# Shaping a nanobody against a LytTR family regulator

The target is a LytTR family transcriptional regulator from Spirosomataceae.

Target sequence: MNNQPLVHVGGRKKFCPSEIILLESDINYTRLHFTDGSMLLTATNLGTLESRFSSFNFFRPNRSCIINLDFMTNYEEETGSIKMENNDTIQISRRRVKPFINFSNKYFNRI

Starting nanobody, numbered sequentially: QVQLVESGGGLVQPGRSLRLSCAASGYTGSPIYMAWYRQAPGKQRELVASIRDSGRTNYADSVKGRFTISRDNGKNTVYLQMNSLKPEDTAVYYCNVEINPYWGQGTQVTVSS

This is the structural model for those sequences.
């Protein structure tokens, strides 16, 4: 009934992917932003977390962020801006635009 | 081609209600994400409310408790029930499906005495 997968994020902490809006790098740490407005810092780097979340709807639009498409509210193609439900704006890097469009199309069942 | 048709806008007095509709035609399945946005003169377009196929909704803080988004999956239609309207709700309202980049003409909502 409540059989949701949990993902390790460091410090022996595990969370359901549906609790996480986005992850961002913070100098030597990664900051997780949760749906309840809370945040967590972990020493686990963004690249490692990208791998751990790879079977879920998480995408890395630039070197400093991973977003959960379940919480994306807008994409402005002209500016490369992605907007999230917590009102964060994320700039997609040029080389990530094509992978993002492909990932997004799969997410929305367009391909 | 997918086509979005917005309706239900108008001129109303403060405190009154309106119901917006948007029908999406040309879809072969149930959209994952349907939303209402608004743009007031001189302001950026902002999310008003969204609803996902799971039923999860999200609302802008300025409309929470007053507006309700709902959907009819059988008709691929999204609705916005707007109660207790205020002058600051005056805007062109747009629907958007699955975060597509195209924006139609929208439907004007004007709240004034």
């Amino acid at each position: 009934m409540n059989n949701q997968p949990l993902v390790h994020v460091g410090g022996r902490k595990k969370f359901c992917p549906s609790e996480i809006i986005l992850l961002e790098s913070d100098i030597n740490y990664t900051r997780l932003h949760f749906t309840d407005g809370s945040m967590l810092l972990t020493a686990t780097n963004l690249g490692t977390l990208e791998s751990r979340f790879s079977s879920f709807n998480f995408f890395r639009p630039n070197r400093s962020c991973i977003i959960n498409l379940d919480f994306m509210t807008n994409y402005e193609e002209e500016t490369g801006s992605i907007k999230m439900e917590n009102n964060d704006t994320i700039q997609i890097s040029r080389r990530r635009v094509k992978p993002f469009i492909n990932f997004s199309n799969k997410y929305f069942n367009r391909i | 081609q997918v086509q979005l048709v917005e309706s239900g806008g108008g001129l109303v007095q403060p405190g009154r209600s309106l119901r917006l509709s948007c029908a999406a035609s040309g879809y072969t399945g149930s959209p994952i994400y349907m939303a209402w946005y608004r743009q007031a003169p001189g302001k950026q377009r902002e999310l008003v409310a969204s609803i996902r196929d799971s039923g999860r909704t999200n609302y802008a803080d300025s409309v929470k408790g007053r507006f309700t988004i709902s959907r009819d999956n059988g008709k691929n239609t999204v609705y916005l029930q707007m109660n207790s309207l205020k002058p600051e709700d005056t805007a062109v309202y747009y629907c958007n499906v699955e975060i597509n980049p195209y924006w139609g003409q929208g439907t004007q909502v004007t709240v004034s005495s």

None of these binders has been made or assayed, so every structure and outcome here is a computed prediction.

## CDR2 and its neighbours

Problem: The starting nanobody is our template. Its R52 hydrogen-bonds to target Y107 and the backbone of target L69, D70 and M72. Binder R56 contacts target D70 and F71 and salt-bridges to target E85, which binder N58 also touches. Binder I99 rests against target M72, N74 and F108. True or false: R52G+R56L+N58D+I99L is predicted to bind less tightly than the template.

Solution: True, far less tightly. No reliable binding position emerges. Losing both arginines' polar contacts is a plausible cause, though the changes cannot be separated.

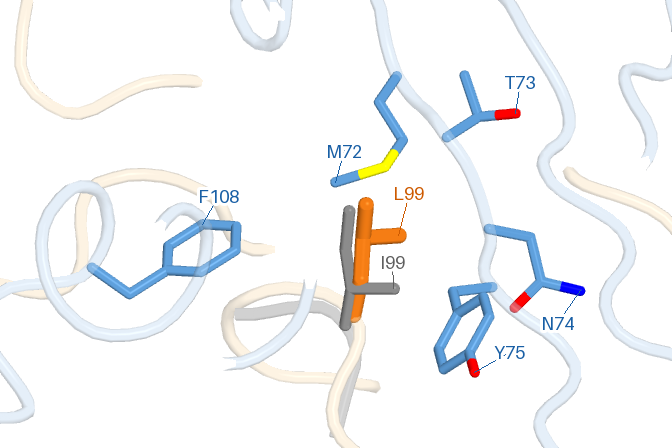
I99L is overlaid on the template's pose near target M72, N74 and F108, with the old side chain gray, the new one orange and target residues blue. Here and below, any dashes link polar atoms that lie close in one sampled model; only those that persist from model to model count as bonds in the text.

Problem: R52F puts an aromatic ring where the binder hydrogen-bonds to the target's L69–M72 loop. Judge this candidate: does predicted binding drop?

Solution: Yes, it drops steeply, and the nanobody has no convincing placement. Phenylalanine's side chain cannot donate hydrogen bonds, which probably leaves that loop without a partner.

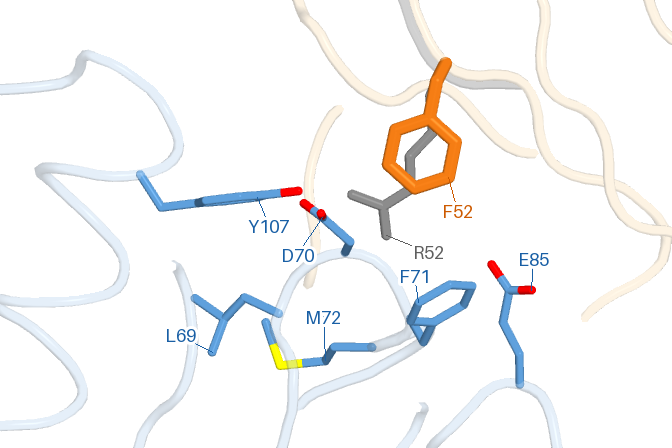
R52F is overlaid on the template's pose beside target L69, D70, M72 and Y107.

Problem: Binder Y33 hydrogen-bonds to the backbone of target T73, while binder R52, N58 and I99 meet target D70, E85 and F108, respectively. Does Y33I+R52P+N58I+I99R favour or disfavour binding?

Solution: It strongly disfavours predicted binding, leaving the new contacts uncertain. Neither isoleucine nor proline can replace the lost side-chain hydrogen bonds, which may explain part of the fall.

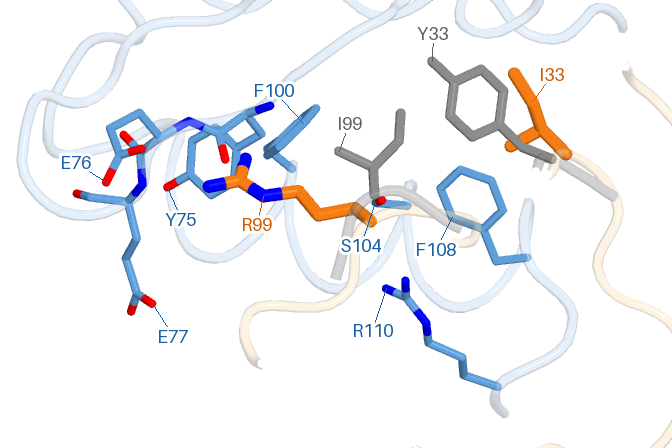
I99R and Y33I are overlaid on the template's pose near target Y75, F100 and F108.

Problem: Binder N58 lies against target E85. Real talk: is N58Y bad news for binding?

Solution: No, the predicted news is neutral, and the template keeps N58. Tyrosine leans on the same glutamate, suggesting that the ring fits but adds little.

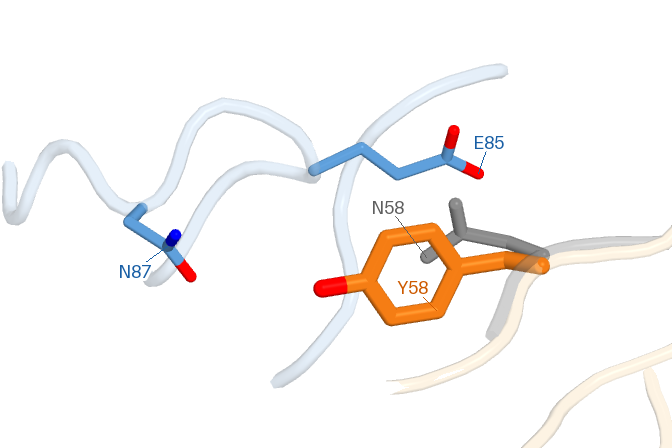
N58Y is shown with target E85 and N87.

Problem: Binder I32 nestles against target Y107 and F108, and binder R52 also bonds to that tyrosine. What's the likely effect of I32P+R52S?

Solution: Likely a large loss in binding, with no dependable arrangement of the complex. Serine is probably too short to span arginine's partners, and proline may also distort CDR1.

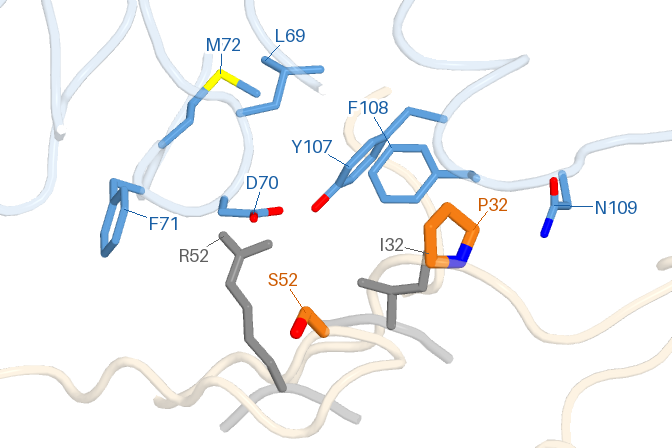
R52S and I32P are shown with target D70, M72, Y107 and F108.

Problem: Binder R52 holds the target's L69–M72 loop, whereas binder N100 only grazes target R110. Should R52Y+N100D go into the affinity-maturation round?

Solution: No; it is predicted to undermine binding severely. The new contacts are unresolved, but one tyrosine hydroxyl seems a poor substitute for arginine's spread of hydrogen-bond donors.

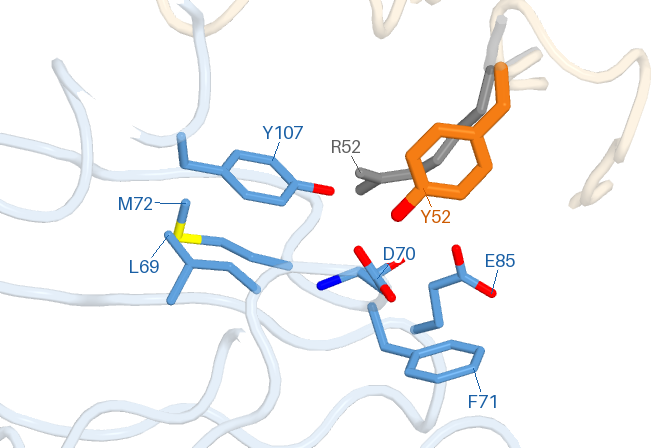
R52Y is overlaid on the template's pose near target L69, D70, M72 and Y107.

## The target's loop and helix

Problem: Binder I32, E98 and I99 all touch target F108, in a helix. Binder Y33 hydrogen-bonds to target T73, and E98's backbone to target R110. True or false: I32L+Y33F+E98P+I99G is predicted to bind less tightly than the template.

Solution: True, by a wide margin, and no trustworthy complex appears. The candidate gives up a hydroxyl, a backbone NH and a hydrophobic side chain, any of which could matter.

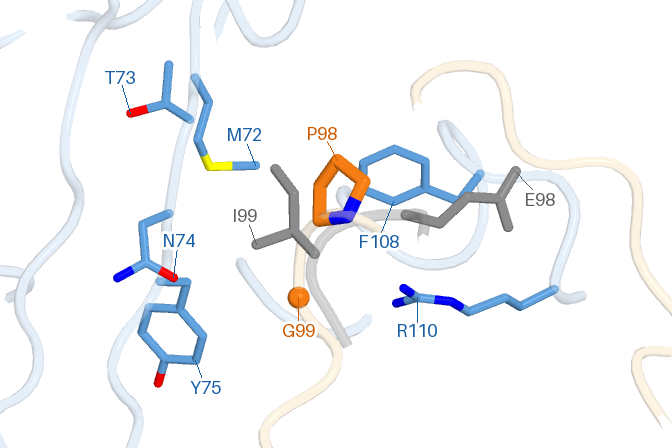
I99G and E98P are overlaid on the template's pose beside target M72, N74, F108 and R110.

Problem: R52D reverses the charge of the binder residue bonded to target L69, D70 and M72. Judge this candidate: does predicted binding drop?

Solution: Yes, sharply, with no clear docking position. Aspartate is short and negative, so it probably suits neither the loop's backbone oxygens nor the acidic target D70.

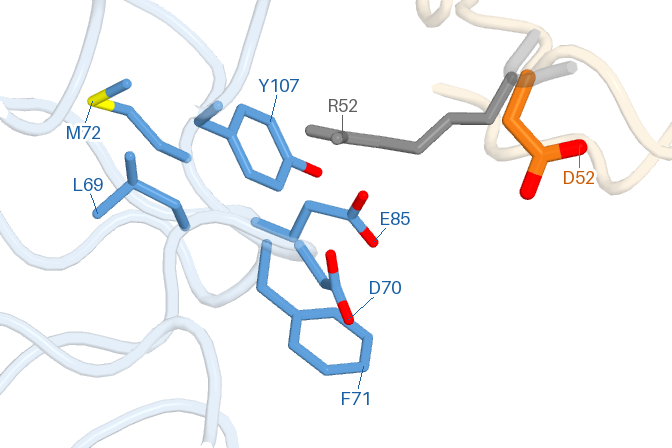
R52D is overlaid on the template's pose among target L69, D70, M72 and E85.

Problem: R52K keeps a positive charge facing the same target loop and Y107. Does it favour or disfavour binding?

Solution: It heavily disfavours predicted binding, and the nanobody's placement becomes uncertain. Charge alone appears insufficient: arginine's flat guanidinium group can reach more widely spaced acceptors than lysine's amine.

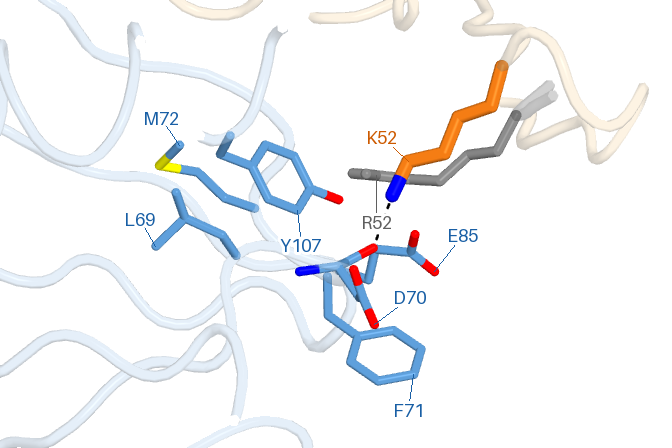
R52K is shown with target L69, D70, M72 and Y107.

## CDR3 and the surrounding contacts

Problem: Binder E98 sits against target F108 and bonds through its backbone to target R110. Is E98F bad news for binding?

Solution: No, good news: predicted binding rises, and this candidate becomes the template. F98 contacts target M72, N74, Y75 and F108, a largely hydrophobic patch that plausibly prefers a ring to a charge. The nanobody also shifts. Its Y27 gains a hydrogen bond to target N109, its I32 reaches target R110, its L47 leaves target T73, and its I99 leaves target M72 and F108.

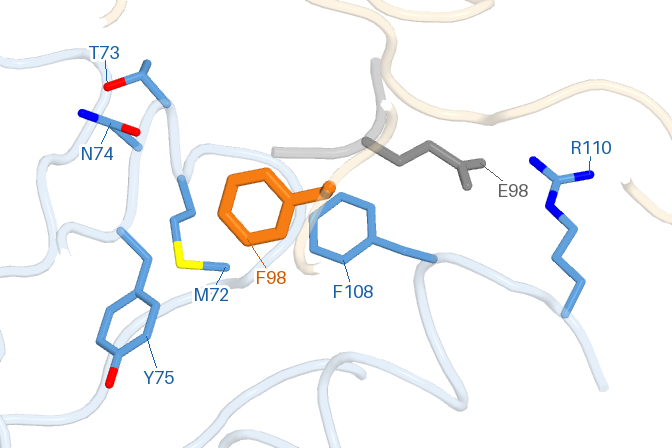
E98F is shown with target M72, N74, Y75 and F108.

Problem: Binder F98 covers that patch, and binder I99 now meets target Y75, F100 and I101. Binder I32 touches target Y107, F108 and R110, while binder S50 skims target T73. What's the likely effect of I32L+S50D+F98Y+I99V?

Solution: Likely a large loss in binding. With no credible pose, the cause is unclear, though a new charge or hydroxyl may be costly to bury.

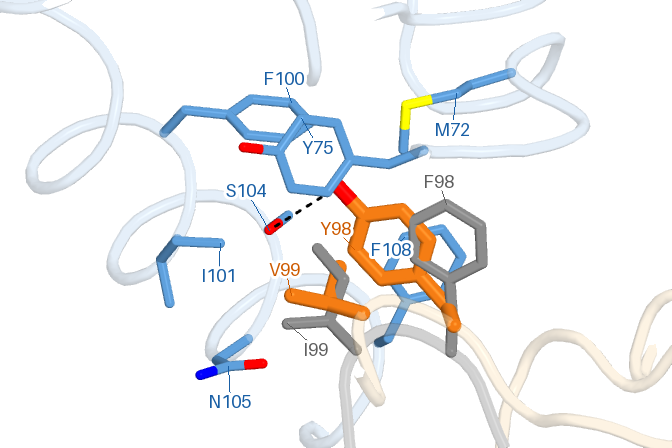
F98Y and I99V are shown with target M72, Y75, F100, I101 and F108.

Problem: Binder Y27 hydrogen-bonds to target F108 and N109, and binder T28 has no stable partner. Binder S50 brushes target T73, and binder I99 contacts target Y75, F100 and I101. Should Y27L+T28L+S50T+I99V go forward?

Solution: No; it seems to undermine modelled binding. Binder L27 loses contact, L28 just reaches target I111, T50 still brushes target T73, and V99 retains only target I101. Binder R52 also loses target Y107. These losses apparently outweigh new backbone hydrogen bonds from binder I32 and F98.

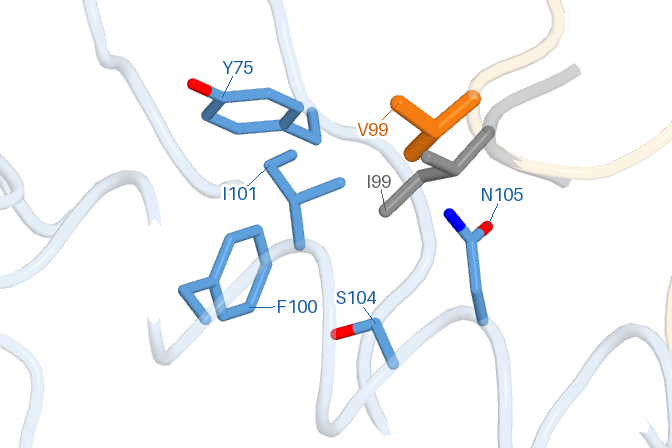
I99V is shown with target Y75, F100 and I101.

Problem: Binder Y33 contacts target T73 and F108, and binder F98 covers the patch around target M72. Binder G29 and N100 make no lasting contact. True or false: G29S+Y33R+F98V+N100S is predicted to bind less tightly than the template.

Solution: True. Binder R33 keeps the hydrogen bond to target T73 but loses tyrosine's packing, and V98 falls out of contact. Binder S29 grazes target N109 and R110, while S100 stays free. Reduced packing is a likely cause, despite a new bond from binder Y37 to target N74.

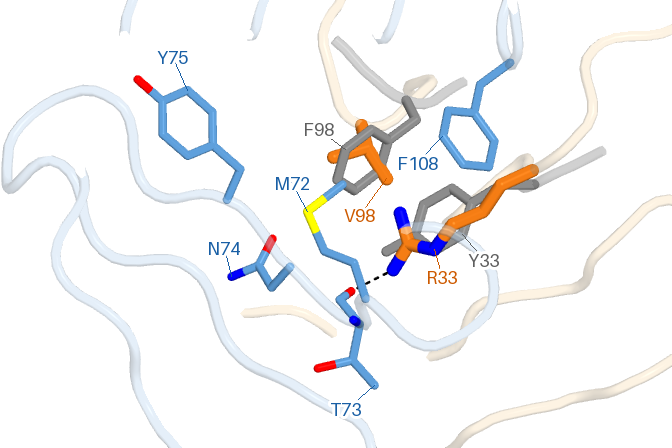
F98V and Y33R are shown with target M72, T73, N74 and F108.

## CDR2 and CDR3 side by side

Problem: In this template, binder R52 still bonds to target L69, D70, M72 and Y107. Judge R52K in this setting: does predicted binding drop?

Solution: Yes, it drops. Lysine keeps the backbone bonds to target D70 and M72 and adds a salt bridge to target E85, but misses target L69 and Y107. Even with extra backbone bonds elsewhere, that appears a poor trade for arginine's network.

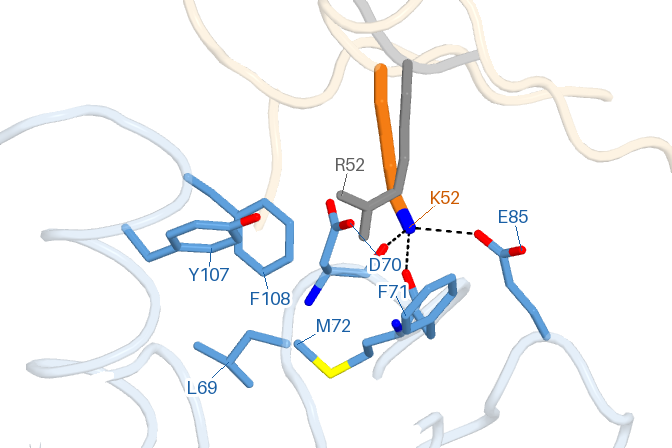
R52K is shown with target D70, M72, E85 and Y107.

Problem: Binder S30 has no regular partner, and binder I99 lies against target Y75, F100 and I101. Does S30T+I99F favour or disfavour binding?

Solution: It favours predicted binding, and both changes enter the template. Binder F99 spreads across target M72, Y75, F100, S104 and F108, while binder F98 gives up target Y75. Binder T30 only brushes target R110. The ring's broader hydrophobic contact is the likelier explanation, although neither change is tried alone.

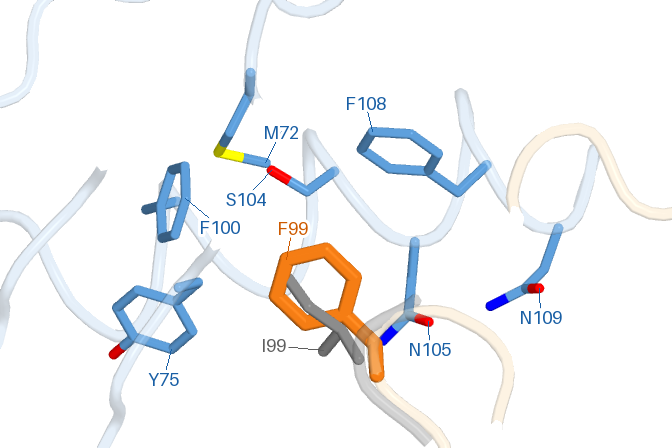
I99F is shown with target M72, Y75, F100, S104 and F108.

Problem: Binder Y33 and N58 touch target T73, binder R56 engages target D70, F71 and E85, and binder F98 meets target M72, N74 and F108. Honestly, is Y33F+R56N+N58L+F98L bad news?

Solution: Yes, predicted binding suffers badly, and no well-defined complex results. Removing Y33's hydroxyl and R56's salt bridge could be responsible, but the blame cannot be divided.

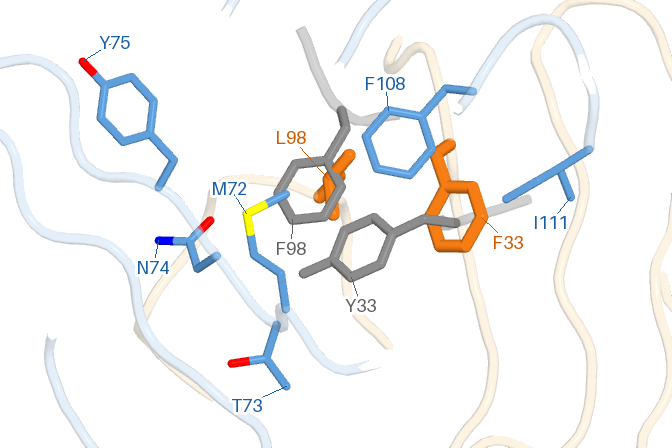
F98L and Y33F are shown with target M72, T73, N74 and F108.

Problem: Binder F98 rests on target M72, N74 and F108, whereas binder S54, N100 and P101 have no consistent contacts. What's the likely effect of S54N+F98N+N100S+P101S?

Solution: Likely a gain in binding, so this candidate becomes the template. Binder N98 keeps only target F108, S101 skims target E77, and N54 and S100 remain free. Binder Y37 gains a hydrogen bond to target N74, and T30's backbone gains one to target R110, while binder Y27 loses its bonds. Perhaps F99 makes a neighbouring ring unnecessary, but the contacts do not fully explain the gain.

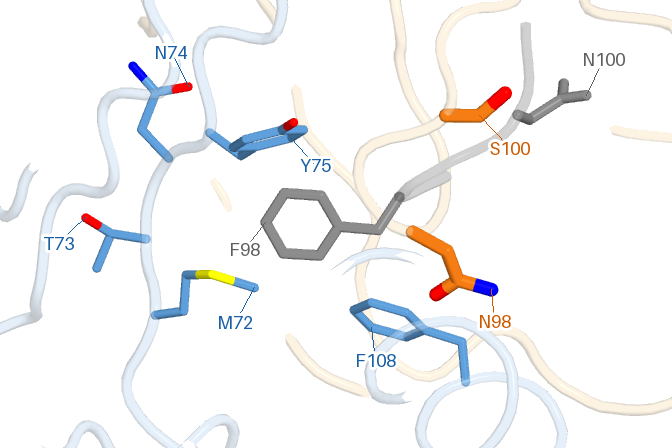
F98N and N100S are shown with target M72, N74, Y75 and F108.

## The whole interface

The best design carries S30T+S54N+E98N+I99F+N100S+P101S. It is predicted to bind far better than the start, with a confidently modelled interface.

Final sequence: QVQLVESGGGLVQPGRSLRLSCAASGYTGTPIYMAWYRQAPGKQRELVASIRDNGRTNYADSVKGRFTISRDNGKNTVYLQMNSLKPEDTAVYYCNVNFSSYWGQGTQVTVSS

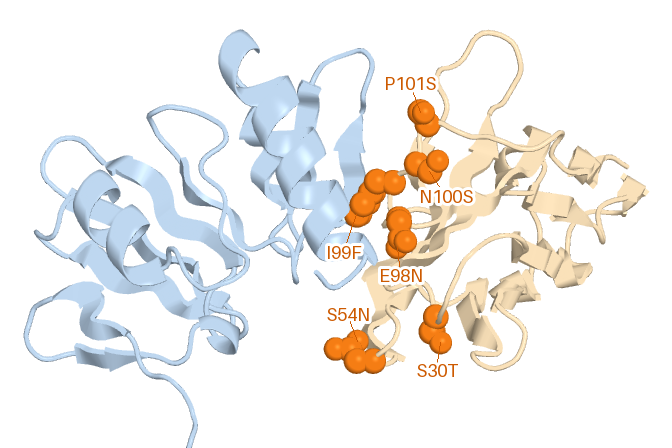
The final complex shows the target in pale blue, the binder in pale orange and side chains that differ from the start as orange spheres.

The predictions most clearly favour arginine at binder position 52, hydrogen-bonding to the target's L69–M72 backbone and Y107. Phenylalanine, aspartate and even lysine each lower predicted binding on their own. Binder R56, paired with target E85, also looks worth keeping, as do Y33 at target T73 and I32 against the target helix, though these are only changed in groups. Binder position 58 tolerates tyrosine.

In CDR3, the predictions favour a phenylalanine against target M72, Y75 and F108. It can come from binder position 98 or 99, and with F99 present, a small neutral asparagine can serve at 98. Avoid replacing R52, and be wary of combinations that strip away the other polar anchors or shrink the side chains covering this hydrophobic patch.